Target, a KTSC domain-containing protein from Senegalimassilia anaerobia: MVETPQSSQIESAGHKDNILHVLFRSGALYAYYGVPKPLFIDLINDSSPKGYLSKHIEKSYPYKRLY

Starting antibody Fv: VH: QVQLQESGPGLVKPSETLSLTCTVSGGSSSSGIYRDGWIRQPPGKGLEWIGSILDGTRTNYNPSLKSRVTISVDTSKNQFSLKMNSMTAADTAVYYCARSDELDILGLPLFVLHALQYWGQGTLVTVSS VL: QSALTQPPSVSGAPGQRVAISCTGSSAKILLYHSVHWYQQLPRTAPKLLIYGNSRRPSGVPDRFSGSQSGTSASLVITGLQPEDEADYFCQSFDSSLKIKVFGTGTKVTVL

Modelled complex:
Amino acid sequence: MVETPQSSQIESAGHKDNILHVLFRSGALYAYYGVPKPLFIDLINDSSPKGYLSKHIEKSYPYKRLY
Amino acid sequence: QVQLQESGPGLVKPSETLSLTCTVSGGSSSSGIYRDGWIRQPPGKGLEWIGSILDGTRTNYNPSLKSRVTISVDTSKNQFSLKMNSMTAADTAVYYCARSDELDILGLPLFVLHALQYWGQGTLVTVSS
Amino acid sequence: QSALTQPPSVSGAPGQRVAISCTGSSAKILLYHSVHWYQQLPRTAPKLLIYGNSRRPSGVPDRFSGSQSGTSASLVITGLQPEDEADYFCQSFDSSLKIKVFGTGTKVTVL
């Protein structure tokens, strides 16, 4: 299965056991694997969280759409 | 049941510094990550966000206030604080503290961006000589 | 000039439906960020009522619902009850100003 980036904005996000979950306003839920906690903190603190995700997480960590 | 309680003086003289503390009791997050913030409401008027601190380290302030505002955390007392310098009559308001934690969404603990989940009861601060 | 504008008041009889609009002065606010809603009962603190446009916290009755489309969001109260008489505020985030913005507030009166 080919994973594609989500174009919608972020509604909520969580981090547990180096897995970042991101829920988009479209209703899509993604898991990003091996993401350190500091990147999660930077993500939810950014004034443009989707931009941060695209630049610093999507390009560096494997991910899968769960919904 | 998370409870927030503001404490501090109800009366401040013009040009002086307001200092408020919010004490948090009850509840716990498995992550321990919180966004803690302050909001004010002039009597009979709307709500104005003052600022917040994320994970005890990352501050964000309303640009209209940021030259006068400092928000800090004392994790040992489960408290966070607001200092606001150079108070004027226009700063008379009810001051609320708030905390946001993760919520259960789709069976996952997720932090909802910019939501203000738990609020204190508010404390009236009057600026008068 | 609030970035989020609401009608000053709405009213309805018990059992009726009322709707409260929340309109962004900049399209970027509601296109980029979710809307949250707060209920403020008389002489009390605001309470989170709706988050993420449409989600209800535990304990909020399902007669409260929220939606967002384009540059506008809406809070709907069906089956209006006397205890719903309160002020209601929408809230979002303005990423260009880096502030949490509140709507102008709507007083709901139960007739």

The site combined a strand surface (Glu11 to Gly14, His21, Leu23, Leu29), a helical face (including Lys37, Phe40, Ile41, Asp42, Ile44, Asn45 and Pro49) and loop residues such as Arg25 and Ser47. CDR-H3 lay along the strands, CDR-H1 and CDR-H2 met the helical face, and CDR-L1 approached Arg25. Antibody residues are prefixed H: or L: and numbered sequentially along each chain; target residues have no prefix. All structures, and all verdicts on whether binding rose, fell or held, came from computation rather than measurement.

## Design 1: CDR-H3 leucines

H:p.Leu108Ser/H:p.Leu113Glu was predicted to be severely damaging. H:Leu108 had rested against His21 and Leu29, which serine failed to engage. H:Leu113 had nestled among Ile10, Glu11, Ile44 and Pro49, sharing a backbone hydrogen bond with Glu11. Glutamate exchanged all this for a salt bridge to Arg25, which lost hydrogen bonds to L:Leu30 and L:Gln68. The ion pair was probably poor compensation for buried hydrophobic surface.

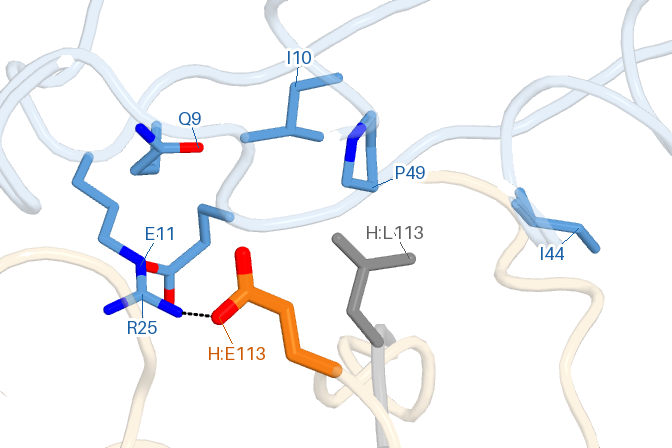
H:p.Leu113Glu near Ile10, Arg25, Ile44 and Pro49, with the old side chain gray, the new one orange and target residues blue. Throughout, dashed lines are the polar contacts of just the one model drawn; some don't hold up in repeat predictions, and the text doesn't count them.

## Design 2: the strand surface

With H:p.Leu106Glu/H:p.Leu110Tyr, computed binding went down sharply. Both leucines had contacted Leu23, and neither replacement did. Tyrosine kept Ser12 and Ala13 but reached His21 and Leu29, which H:Leu108 relinquished, suggesting that the ring displaced its neighbour.

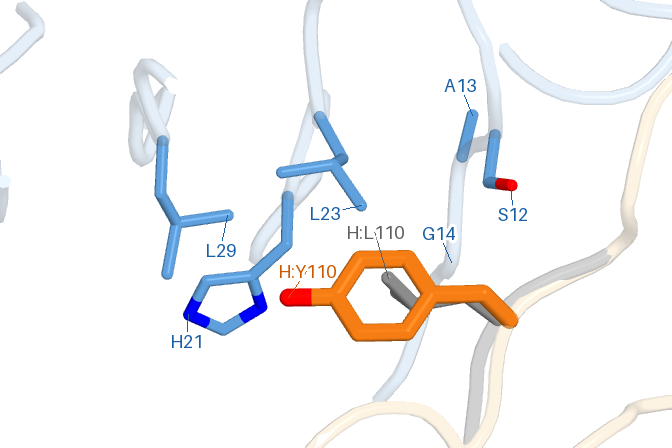
H:p.Leu110Tyr with Ser12, Ala13, His21, Leu23 and Leu29.

## Design 3: backbone-bonded positions

H:p.Phe111Ser/L:p.Leu31Glu was predicted to weaken binding. The backbone hydrogen bonds at these positions, to Ala13 and Arg25 respectively, survived. Serine, however, lost the phenyl ring's contact with Phe40 and Ile44, plausibly leaving that nonpolar patch uncovered.

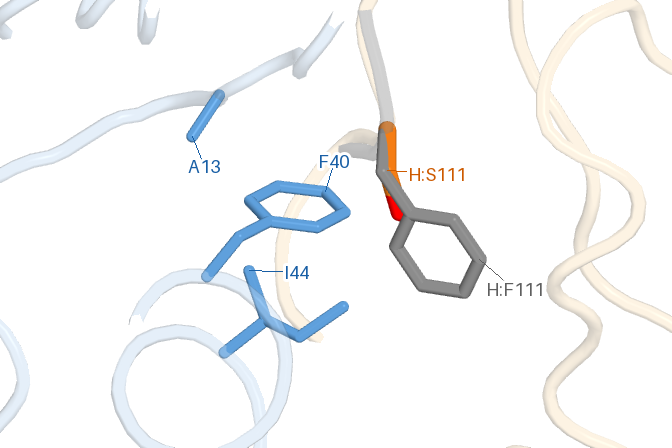
H:p.Phe111Ser with Ala13, Phe40 and Ile44.

## Design 4: CDR-H1 and CDR-L2

H:p.Ile33Val/L:p.Asn53Asp was predicted to strengthen binding. L:Asn53 had only grazed Arg25, whereas the similarly sized but charged aspartate formed a salt bridge with it. The backbone of L:His33 also gained a hydrogen bond to Arg25. The smaller H:Val33 kept Ile41 but let go of Lys37 and Phe40. Better coordination of Arg25 was the likelier benefit, although neither substitution was tested alone. This design became the parent.

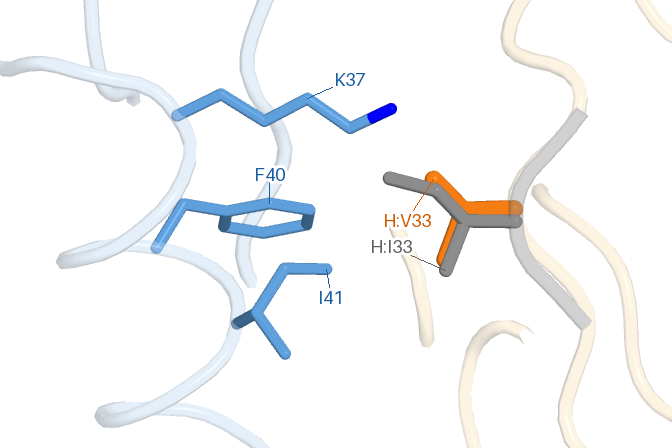
H:p.Ile33Val with Lys37, Phe40 and Ile41.

## Design 5: CDR-H3 and CDR-L2

The modelled interaction got weaker with H:p.Leu113Phe/L:p.Asp53Gly. Phenylalanine preserved the leucine's contacts and added Ser12 and Ala13. Glycine removed the salt bridge to Arg25, and the bonds from L:His33 and L:Gln68 to that arginine also vanished. These losses may have outweighed both the ring's extra contacts and a new backbone bond from L:Gly70 to Gln6.

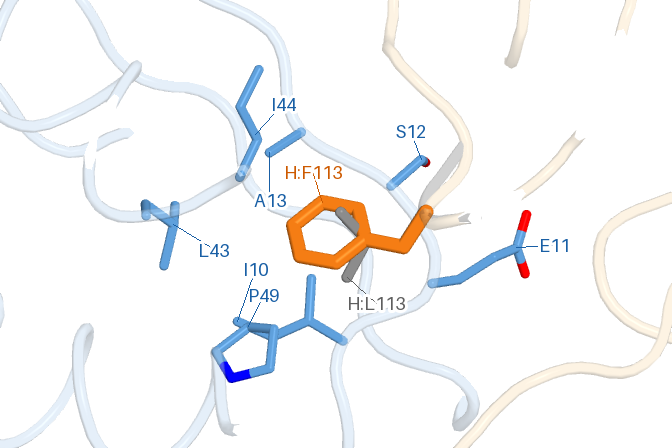
H:p.Leu113Phe with Ile10, Ser12, Ala13, Ile44 and Pro49.

## Design 6: CDR-L1 side chains

L:p.Leu30Ile/L:p.Tyr32Glu was predicted to be tolerated, with no clear gain over the parent. L:Ile30 bonded to Arg25 through its backbone, as leucine had. L:Glu32, like tyrosine, merely brushed Gln9 and Arg25, so its charge found no partner. The L:Gln68 bond to Arg25 was lost at no apparent cost.

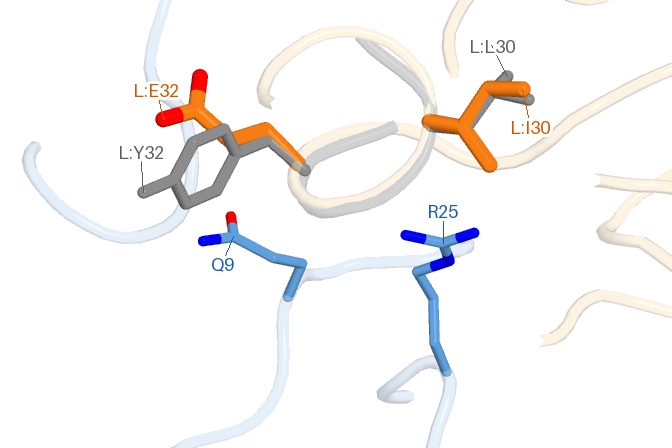
L:p.Leu30Ile/L:p.Tyr32Glu with Gln9 and Arg25.

## Design 7: CDR-H1, CDR-H2 and CDR-L1

The modelled interface improved with H:p.Ser31Gly/H:p.Asp55Asn/L:p.Leu30Ile. H:Ser31 had made no lasting contact, but glycine formed a backbone hydrogen bond to Lys37, perhaps through its greater conformational freedom. H:Val33 shifted from Ile41 to Phe40 and Ile44, and H:Asn55 touched Ile41 more lightly than aspartate had. L:Ile30 kept its bond to Arg25, while L:Gln68 again lost its own. The individual contributions could not be separated, and all three substitutions passed into the new parent.

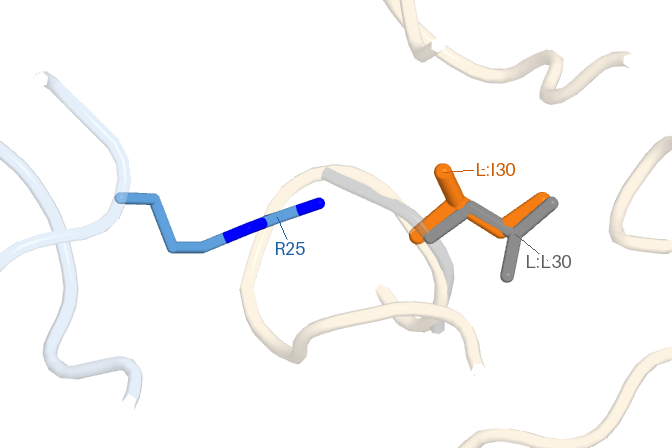
L:p.Leu30Ile beside Arg25.

## Design 8: serines in both chains

H:p.Asn60Ser/L:p.His33Ser left computed binding essentially unchanged. The shorter H:Ser60 lost asparagine's hydrogen bond to Asn45, while L:Ser33 maintained the backbone bond to Arg25 and H:Leu106 gained contact with Tyr67. Neither original side chain appeared essential, but the parent was retained.

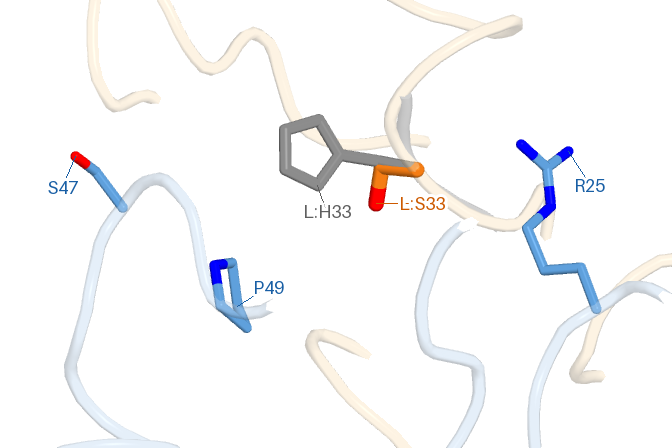
L:p.His33Ser with Arg25, Ser47 and Pro49.

## Design 9: tyrosine and arginine

H:p.Leu110Tyr/L:p.His33Arg was predicted to be highly damaging. The complex could not be modelled reliably, so no new contacts could be assigned. In the parent, H:Leu110 lay against Ala13 and Leu23, and L:His33 bonded to Arg25. Crowding at the first site and charge repulsion at the second were both possible.

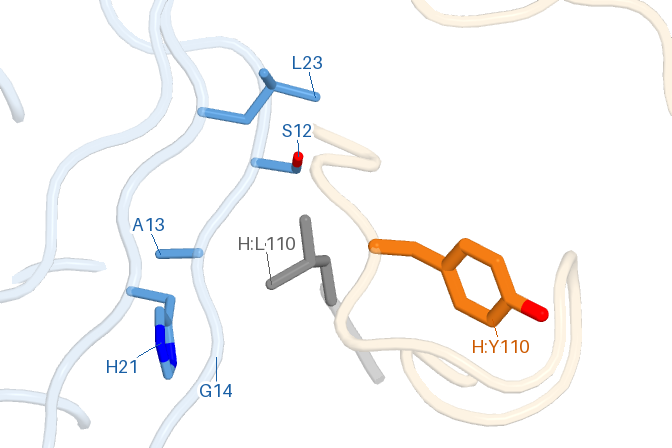
H:p.Leu110Tyr laid onto the parent's pose, with Ala13, His21 and Leu23.

## Design 10: three heavy-chain leucines

Computed binding fell steeply with H:p.Leu54Phe/H:p.Leu110Glu/H:p.Leu113Lys, and no dependable binding geometry emerged. H:Leu54 had covered Ile44 and Asn45, and the other leucines had occupied largely nonpolar sites beside Leu23 and Ile10. Burying charges there would be costly, though the phenylalanine may also have contributed.

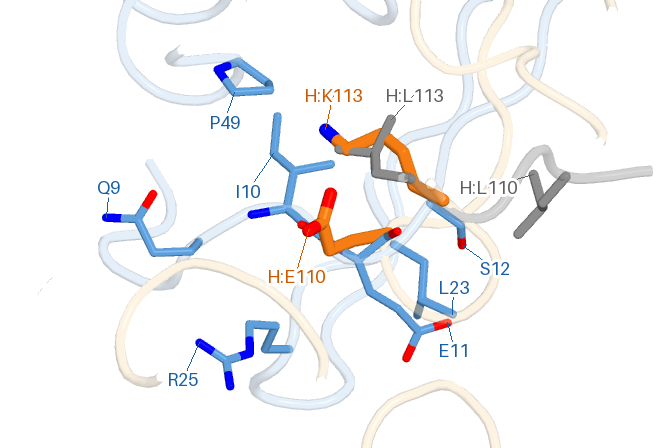
H:p.Leu110Glu/H:p.Leu113Lys laid onto the parent's pose, with Ile10, Glu11, Leu23 and Pro49.

## Design 11: larger hydrophobic residues

The modelled interaction became much weaker with H:p.Phe111Trp/L:p.Val35Leu, again without a trustworthy placement of the antibody. H:Phe111 had bonded to Ala13 and leaned on Ile44, while L:Val35 had only skimmed Arg25. Either enlargement may have exceeded the available space.

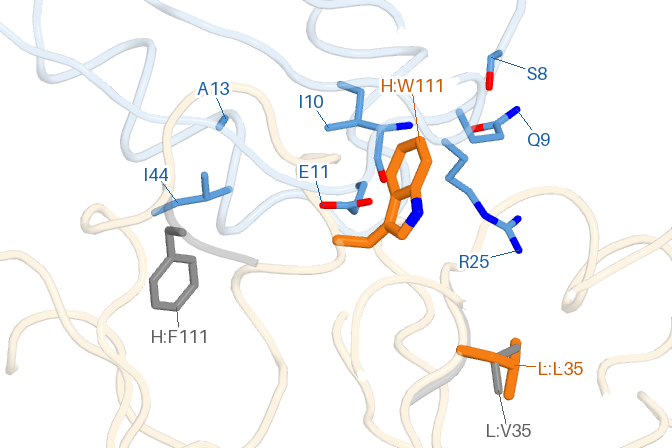
H:p.Phe111Trp/L:p.Val35Leu laid onto the parent's pose, with Ala13, Arg25 and Ile44.

## Design 12: tyrosine and glutamine

H:p.Leu110Tyr/L:p.His33Gln was predicted to weaken binding greatly. Glutamine preserved the backbone bond to Arg25. As in design 2, tyrosine left Leu23 for His21 and Leu29, and H:Leu108 lost Leu29. New contacts from H:Val33 to Ile41 and H:Leu106 to Tyr67 did not compensate. The recurring pattern implicated the tyrosine, although it was never tested alone.

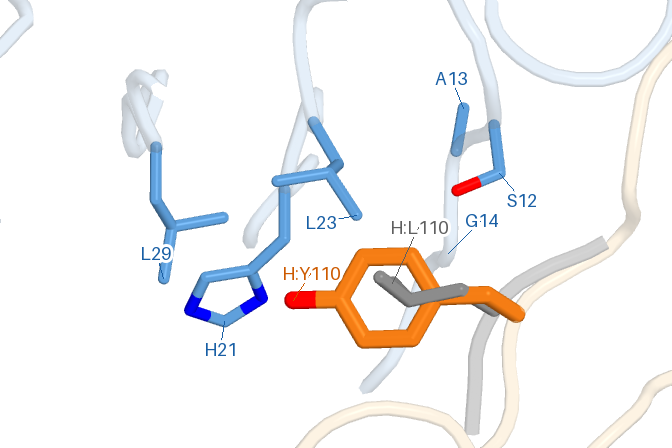
H:p.Leu110Tyr with Ala13, His21, Leu23 and Leu29.

## Design 13: isoleucines in CDR-H3

Computed binding went down with H:p.Phe111Ile/H:p.Val112Ile. H:Ile111 kept the backbone bond to Ala13 but lost Ile44, and H:Ile112 made only glancing contact with Ser12, against which valine had sat closely. Hydrophobicity alone seemed insufficient without the matching shape.

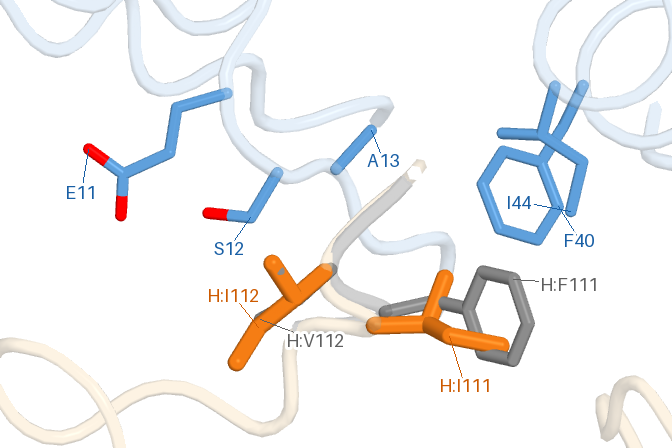
H:p.Phe111Ile/H:p.Val112Ile with Ser12, Ala13 and Ile44.

## Design 14: CDR-H2 and CDR-H3

The modelled interface deteriorated with H:p.Leu54Val/H:p.Pro109Thr/H:p.Leu110Phe. Valine retained Asn45 but lost Ile44, and threonine, like proline, hardly met Gly14. Phenylalanine kept Leu23, unlike tyrosine, yet also spread onto His21 and Leu29, and H:Leu108 again lost Leu29. Nearby, H:Arg35 replaced H:Asn60 in bonding to Asn45, and H:Val112 left Ser12. The ring's broader footprint thus seemed to come at its neighbours' expense.

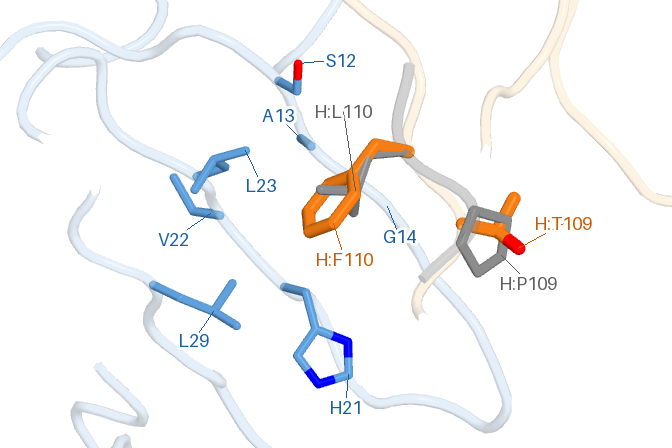
H:p.Pro109Thr/H:p.Leu110Phe with Gly14, His21, Leu23 and Leu29.

## Design 15: adjacent CDR-L1 positions

L:p.Tyr32Ser/L:p.His33Arg was predicted to be strongly damaging. Serine lost tyrosine's faint contact with Arg25. Arginine lacked histidine's backbone bond to Arg25 and only brushed that residue, Ser47 and Pro49. L:Phe93 also lost Ser47, and H:Val33 lost Ile44. Since both light-chain positions had accepted other residues, a long cationic side chain near Arg25 was the more probable cause.

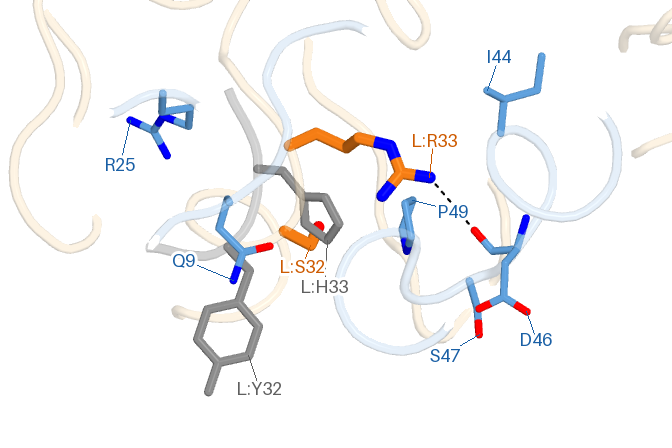
L:p.Tyr32Ser/L:p.His33Arg with Gln9, Arg25, Ser47 and Pro49.

## Design 16: CDR-H1 and CDR-L1

Computed binding dropped far below the parent's with H:p.Gly31Asn/L:p.Ser34Asp. Asparagine kept the backbone bond to Lys37 and added a hydrogen bond to the His15 backbone, while H:Val33 moved from Ile44 to Ile41. Aspartate, replacing a serine that made only light contacts, formed a salt bridge with Arg25 and pressed against Glu11. These mostly added contacts did not explain the result, although repulsion from Glu11 or the loss of glycine's flexibility may have mattered.

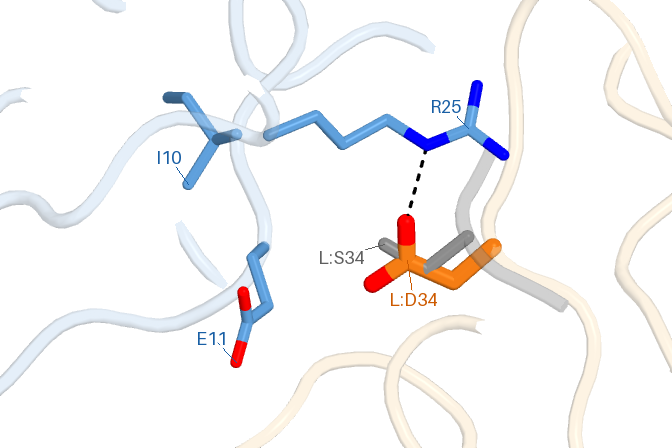
L:p.Ser34Asp with Ile10, Glu11 and Arg25.

## The resulting interface

Design 7 was the best overall, with a confidently modelled interface and stronger predicted binding than the starting antibody. It carried H:p.Ser31Gly/H:p.Ile33Val/H:p.Asp55Asn/L:p.Leu30Ile/L:p.Asn53Asp.

Its sequence: VH: QVQLQESGPGLVKPSETLSLTCTVSGGSSSGGVYRDGWIRQPPGKGLEWIGSILNGTRTNYNPSLKSRVTISVDTSKNQFSLKMNSMTAADTAVYYCARSDELDILGLPLFVLHALQYWGQGTLVTVSS VL: QSALTQPPSVSGAPGQRVAISCTGSSAKIILYHSVHWYQQLPRTAPKLLIYGDSRRPSGVPDRFSGSQSGTSASLVITGLQPEDEADYFCQSFDSSLKIKVFGTGTKVTVL

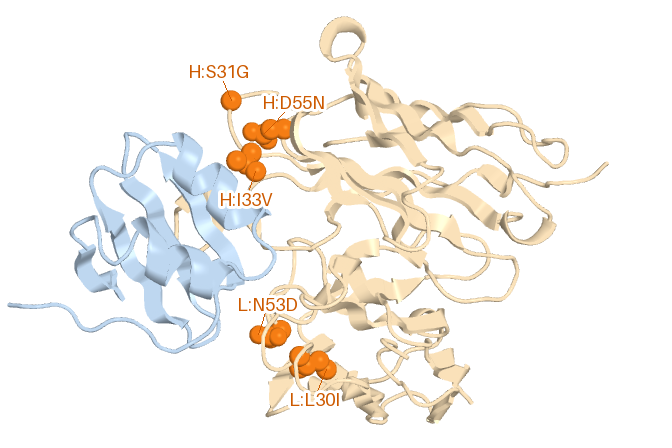
The whole final complex, with the target pale blue, the antibody pale orange and side chains differing from the start as orange spheres.

The predictions favored a closely fitted hydrophobic CDR-H3, with H:Leu108 against His21 and Leu29, H:Leu110 against Ala13 and Leu23, H:Phe111 against Ile44, and H:Leu113 among Ile10, Ile44 and Pro49. Backbone hydrogen bonds to Glu11 and Ala13 secured this loop. On the helical face, the favored design used small residues at H:31 and H:33, leucine at H:54, and arginines at H:35 and H:58 to engage the Ile44 backbone and Asp42. Arg25 was best served by CDR-L1 backbone bonds and an aspartate at L:53, while L:Arg55 paired with Glu11.

Because substitutions were always combined, the features to avoid remained inferences. The predictions disfavored charged or small polar replacements for the hydrophobic CDR-H3 residues, aromatic rings at H:110, every tested alternative to H:Phe111, and arginine at L:33. Nor did they reward every salt bridge to Arg25: designs that supplied one from H:113 or L:34 were predicted to bind much more weakly.